Side-chain changes in a minibinder against a Pseudonocardia carrier protein

A serine at the start of a helix, flanked by an aspartate and a leucine, marked the site on the target, a carrier domain-containing protein from Pseudonocardia. The binder was a helical minibinder of 94 residues. All structures and binding outcomes here were computed, and none was measured.

Target sequence, possibly one domain of the protein: MTTLTDDDARAIVLDALRAVAPGPELDALGPHDDLRDTLGLDSLDFLAVVRRVSERSGRRIEEDDYGRLGDLEGWVALLAGGG

Starting binder sequence: SVRRSDFTDEEIEALVKYFGRLDPAKMAFEFARRIAAEGGVPPSKLRRIAESLAENLTPEQFDRFIAIVREFRAEHPDADVDEFLRILEEARAQ

In silico complex, binder last:
């Protein structure tokens, strides 16, 4: 019932990124673009994204997961389990 | 909506464990900039950050963190990071 599709996971992540770092770079973001470099996110911005995604998805995201979360593909794979 | 300075103690510990070990100097600059920009960060929050650093960084990494905060203060004399630096130095001495 609460299983996220890739599209749902992507929407959650993009909404969180937009809230933290609004700007035109987000419109052209590819699935393998480095999020921190492309959007100018510092470590606290990244944590804000983690918090928002965790709240919206119900997914607990731990520091062991952070290494996978450098691009959209990694985020979607974590949240949807198959992205 | 999420405020940047109201992270929980658990979230700060996760951040320190991951980013602090990878690049303590960069994280120090990021923390100093955020604390200065927001102003009025409670001393209890600053102590939790310092405790997390002391628990999760090597002494050398913690010293690098402190050195960057000290440099930030020197470069931004109107920034309010003095209390953060005092708390960091106190935690390092323990």

In the starting model, the binder's N-terminal loop and first two helices surrounded that serine, S43, and the target's hydrophobic L44, F46 and L47. Salt bridges reached target R36, D42, D45 and R51. Each variant was made from and compared with the reference, meaning the best design up to that point.

Once F7L was made, the predicted interaction with the target was undermined. Binder F7, in the N-terminal loop, had rested against target L44, L47, A48 and R51. Leucine kept the hydrophobic character in a different shape, but the variant could not be placed reliably on the target, so its contacts were unknown.

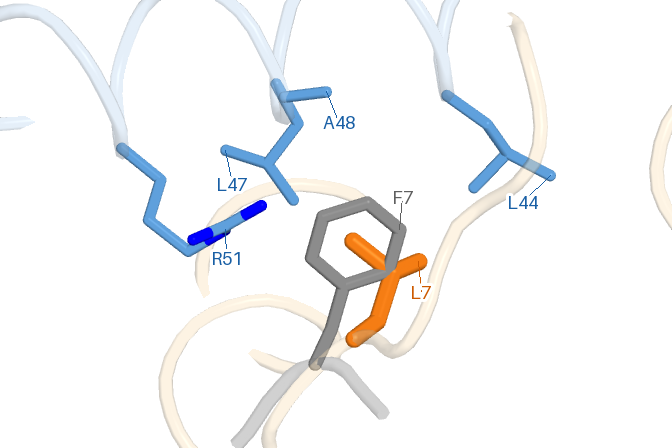
F7L beside target L44, L47, A48 and R51, with the old side chain in gray, the new one in orange and target residues in blue. Here and below, any dashes link polar atoms that lie close in one sampled model; a bond that most other predictions lack is treated as absent in the text.

For the F19Y variant, the modelled interface bound worse. Binder F19, in helix 1, had nestled against target R36, S43 and F46. No dependable arrangement emerged with tyrosine. Since it adds only a hydroxyl, a reasonable inference was that this spot lacked the room or the hydrogen-bond partner for one.

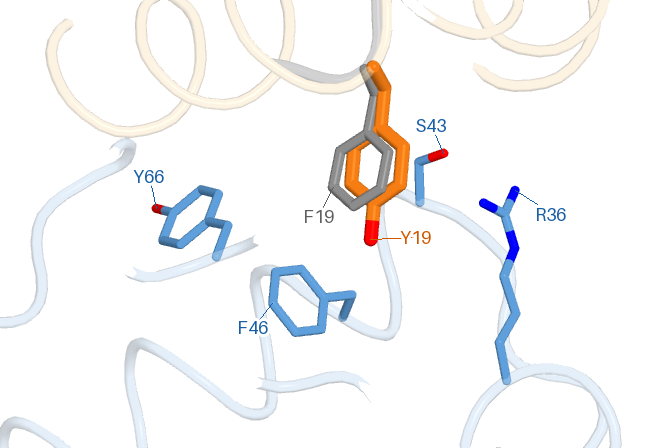
F19Y with target R36, S43, F46 and Y66.

For the E11R variant, predicted binding deteriorated sharply. Binder E11, in helix 1, had formed a salt bridge with target R51 while touching L47. The new complex was too uncertain to read, but reversing the charge probably turned an attraction to R51 into a repulsion.

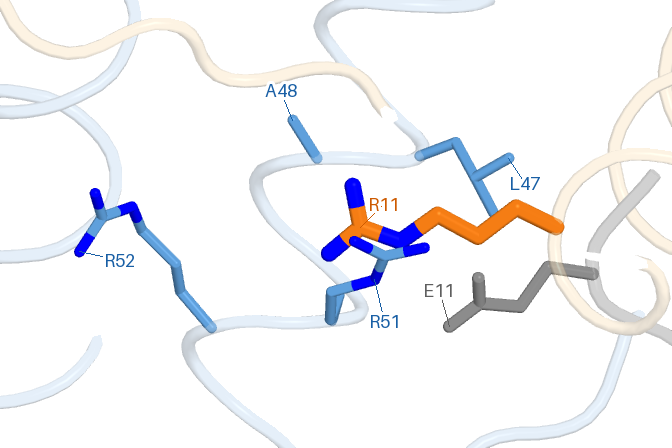
E11R laid onto the earlier design's pose, with target L47, A48, R51 and R52.

L22E was computed to be strongly unfavorable for binding. Binder L22, in helix 1, had no lasting contact with the target, and the variant had no clear docking position. Contacts did not explain the loss, although a charge replacing a leucine could have disturbed the binder's own packing.

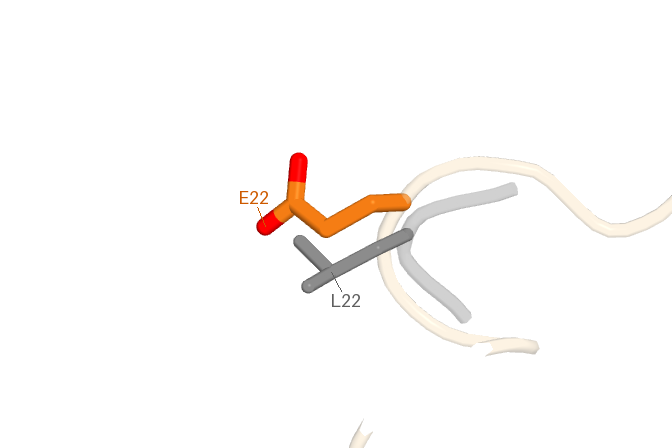
L22E laid onto the earlier design's pose, with no target residue close enough to draw.

The F31L variant was expected to bind far less avidly than the reference. Binder F31, in helix 2, had lain against target L44, and with leucine the binding mode became uncertain. The broad aromatic ring may have covered L44, or braced the neighboring binder side chains, in a way the smaller residue could not.

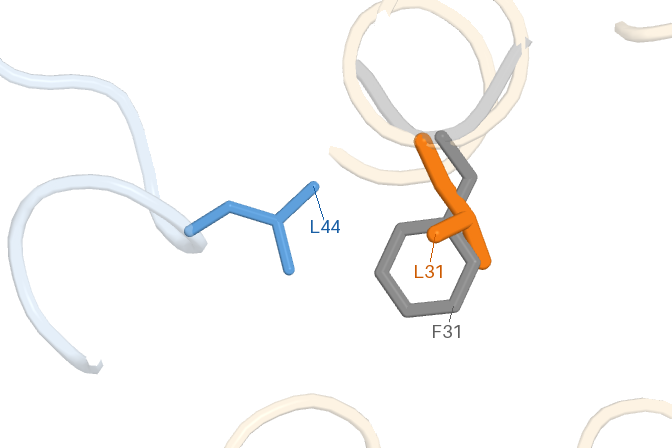
F31L superimposed on the earlier design's pose, beside target L44.

Next to the reference, the I68A variant was predicted to bind better. Binder position 68 lay in helix 4, where neither isoleucine nor alanine made steady contact with the target. The benefit was presumably indirect, perhaps through how the binder's helices settled together. I68A was carried forward in the new reference.

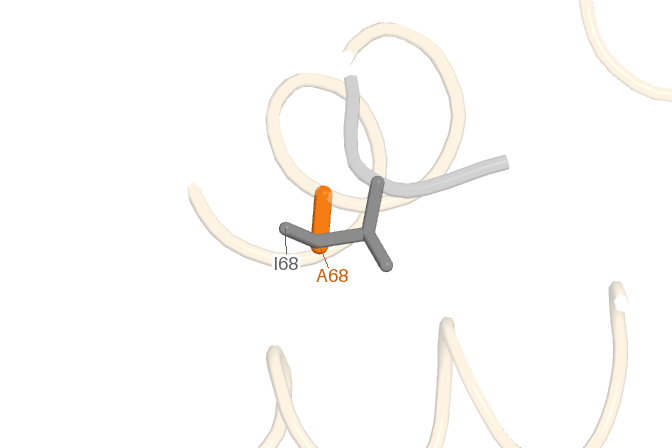
I68A, with no target residue near enough to be shown.

Once D6W was made, the modelled interaction stayed about as strong as in the reference. Binder D6, in the N-terminal loop, had formed a salt bridge with target R51, whereas tryptophan only grazed that arginine. The bridge seemed dispensable, possibly because binder E11 also offered R51 a negative charge. The change was not kept.

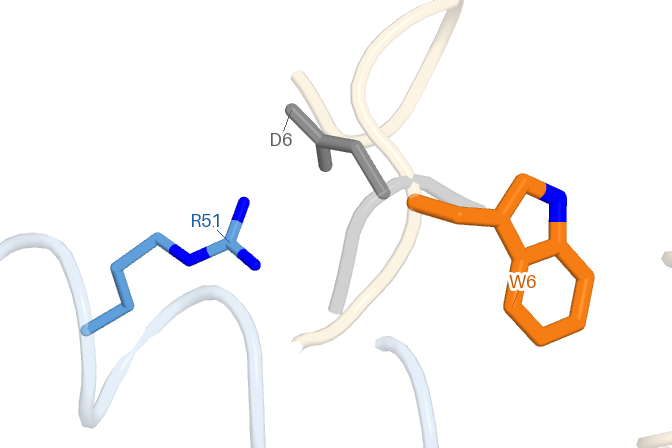
D6W next to target R51.

For the A14R variant, the computed interface bound far worse. In the reference, binder A14 in helix 1 sat against target Y66. No trustworthy placement was found with arginine. Alanine lets a helix approach its partner closely, and a long, charged side chain probably did not fit there.

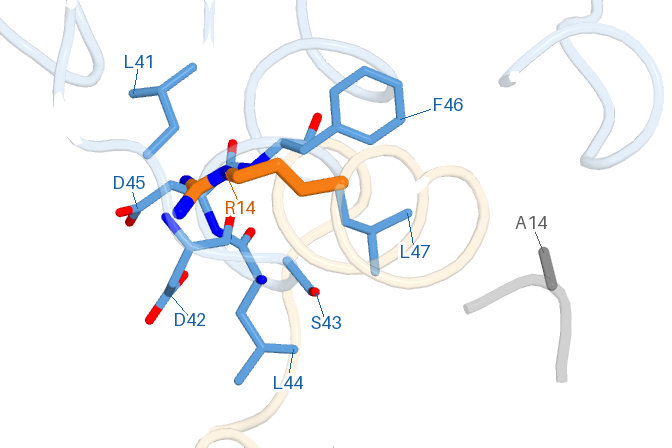
A14R laid onto the earlier design's pose, with target residues L41 through L47.

For the Y18I variant, expected binding fell steeply. Binder Y18, in helix 1, had covered target Y66 and G67, while the contacts of isoleucine could not be established. Glycine leaves the backbone accessible to a flat ring, and a shorter, branched side chain was probably a poor match for that surface.

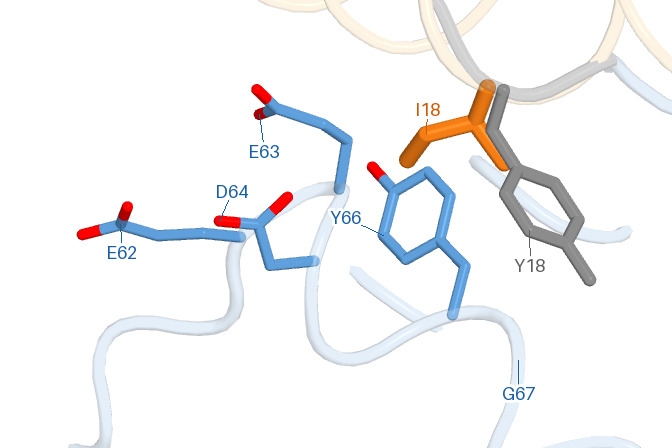
Y18I overlaid on the earlier design's pose, with target E62, E63, D64, Y66 and G67.

R34K was unfavorable for predicted binding. Binder R34, in helix 2, had formed salt bridges with target D42 and D45 and leaned on L44. Lysine retained the L44 contact but lost the bridges, and the one between binder D6 and target R51 also disappeared. Positive charge alone was apparently insufficient, perhaps because arginine's longer reach and broad guanidinium group were needed to span the aspartates.

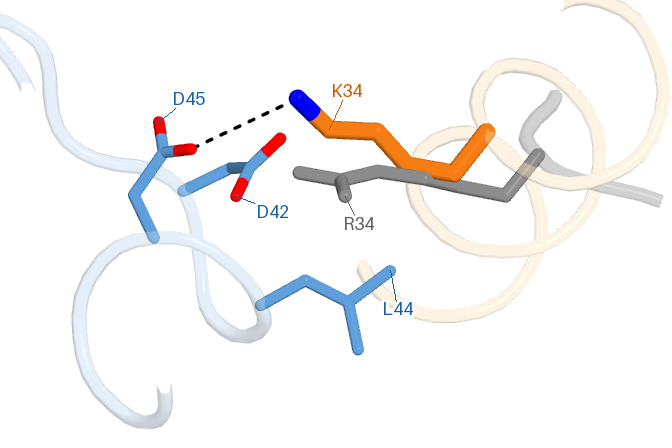
R34K with target D42, L44 and D45.

The K26V variant was predicted to bind much less avidly than the reference. Binder K26, in helix 2, lay close to target R36, so removing its positive charge might have relieved a repulsion. Instead, the variant had no well-defined position on the target. The contacts did not account for this, though valine's low helix propensity may have contributed.

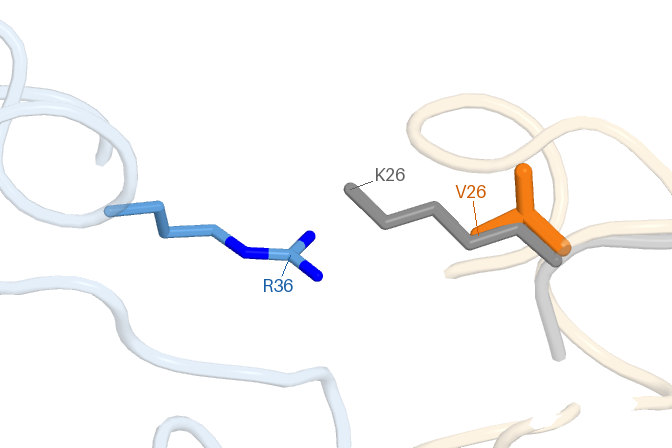
K26V laid onto the earlier design's pose, near target R36.

Next to the reference, the K17R variant bound about equally well in the model. Binder K17, in helix 1, touched target E63 and formed a salt bridge with it, and arginine did the same. Either long, positive side chain seemed adequate here. The reference kept its lysine.

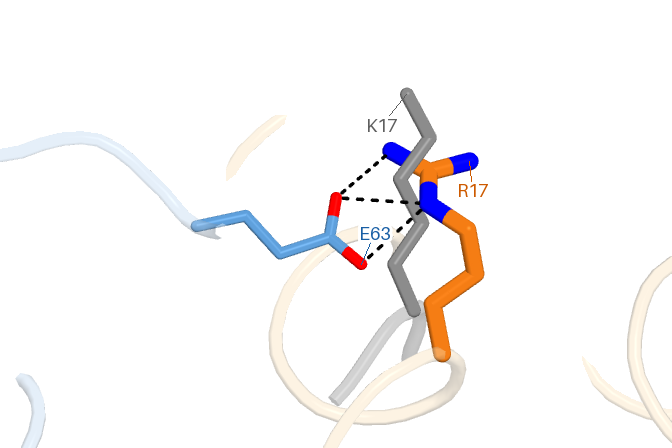
K17R beside target E63.

Once F7I was made, the predicted interaction was greatly strengthened. Where the binder's loop phenylalanine had reached target L44, L47, A48 and R51, isoleucine met only L47. Binder L15 also lost contact with target S43 and L44, and binder K17 lost its salt bridge to target E63. These losses did not explain the gain. Nor did smaller size alone, since leucine had fared worse here, albeit before I68A was present. Isoleucine's branching next to the backbone may have favored a different loop shape. The reference became F7I+I68A.

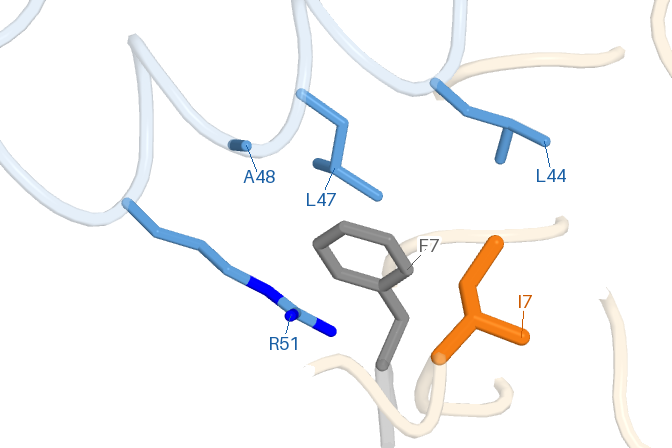
F7I with target L44, L47, A48 and R51.

For the F19Y variant of this new reference, the modelled interface bound far worse. Binder F19 had still been seated against target R36, S43 and F46, and tyrosine again left the complex unresolved. A loss in both backgrounds supported the inference that this spot did not readily accept a hydroxyl.

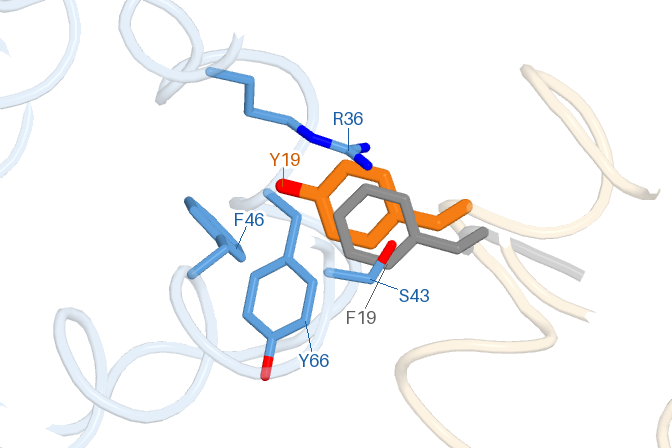
F19Y among target R36, S43, F46 and Y66.

For the T8W variant, computed binding deteriorated markedly. Binder T8, in the loop before helix 1, had only brushed target R51, while tryptophan settled against L44. Binder L15 regained contact with target S43 and L44, and binder E30 gained packing against S43. The added contacts did not explain the decline, but the bulky ring may have been costly for this version of the loop to accommodate.

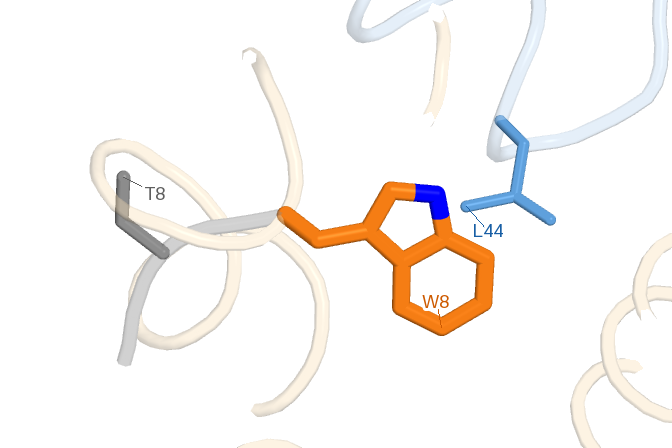
T8W beside target L44.

R4V was predicted to be favorable for binding. Binder R4, in the N-terminal loop, had no persistent target contact, and valine made only a glancing one with L44. Elsewhere in the loop, binder V2 came to rest on target A48 and R51, while binder I7 left L47. The gain may have come from this rearrangement, or from having less positive charge in a loop that passed target R51. The change was kept, making the reference R4V+F7I+I68A.

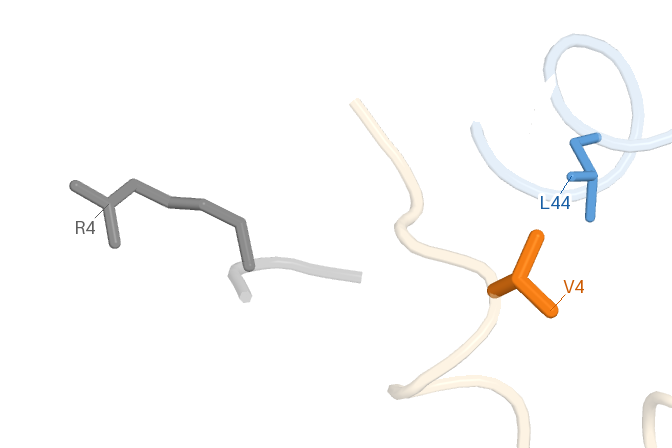
R4V near target L44, with the old binder laid onto the new pose.

The V2L variant was expected to bind about as well as the reference. Binder V2 had contacted target A48 and R51, and the longer leucine reached L44 and L47 as well. Binder I7 also picked up a contact with L44. Wider hydrophobic coverage from the end of the loop brought no evident benefit, and valine stayed.

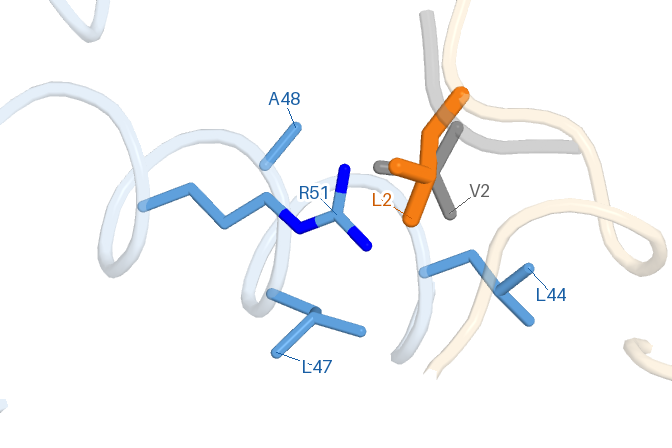
V2L with target L44, L47, A48 and R51.

Next to the reference that now carried R4V, the T8W variant was modelled as binding about equally well. Threonine and tryptophan both just skimmed target R51, and binder I7 gained contacts with target L44 and L47. The same change had been very costly before R4V, when the ring lay on L44, which suggested that its effect depended on the arrangement of the loop. It was not carried forward.

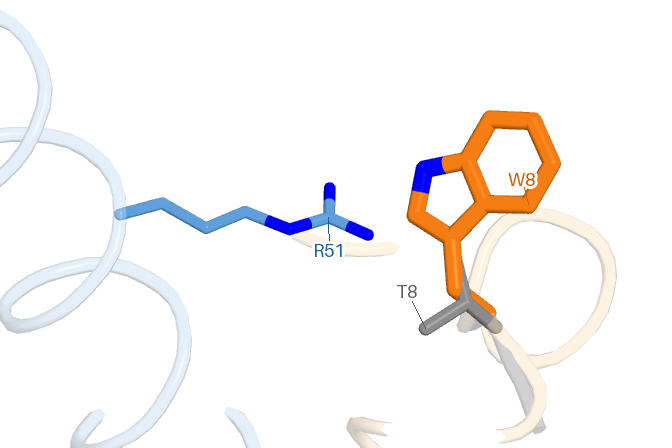
T8W next to target R51.

The best design overall was R4V+F7I+I68A. It was predicted to bind far better than the start, and its interface was modelled with confidence.

Final binder sequence: SVRVSDITDEEIEALVKYFGRLDPAKMAFEFARRIAAEGGVPPSKLRRIAESLAENLTPEQFDRFIAAVREFRAEHPDADVDEFLRILEEARAQ

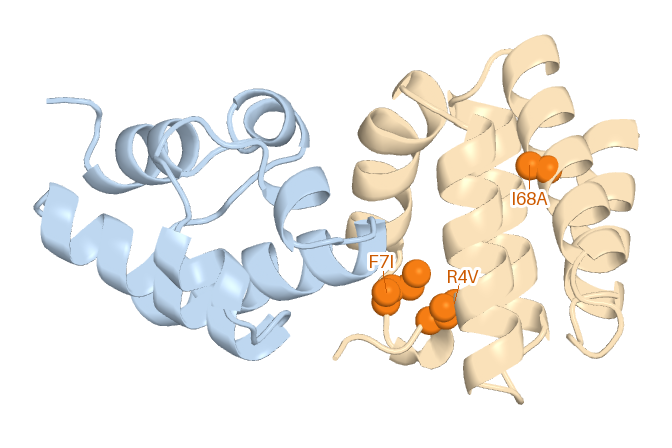
The whole final complex, with the target in pale blue, the binder in pale orange and the side chains that differ from the start as orange spheres.

Taken together, the predictions favored aromatic binder residues at the center of this site: F19 against target R36, S43 and F46, Y18 over Y66 and G67, and F31 on L44. They also favored the small A14 over arginine beside target Y66. Binder L15 added packing on target S43 and L47, though it was never varied.

Around that center, the predictions favored complementary charges, with binder E11 facing target R51 and an arginine at binder position 34 spanning D42 and D45. In the final model, binder E30 also paired with target R36 and hydrogen-bonded to S43, binder R33 paired with D42, and binder E10 with R60, but these positions were not tested. Outside the main contacts, the preferred binder residues were valine at 4, isoleucine at 7 and alanine at 68, all probably acting indirectly.

The binder changes to avoid, according to the predictions, were a hydroxyl on F19, smaller aliphatic replacements for Y18 or F31, charge reversal at 11, arginine at 14 and lysine at 34. Leucine at 7, glutamate at 22 and valine at 26 were also disfavored, for less evident reasons. In the N-terminal loop, added contact was a poor guide to predicted binding, and the predictions favored compact, branched hydrophobic residues at 4 and 7 with no reward for extra bulk at 2, 6 or 8.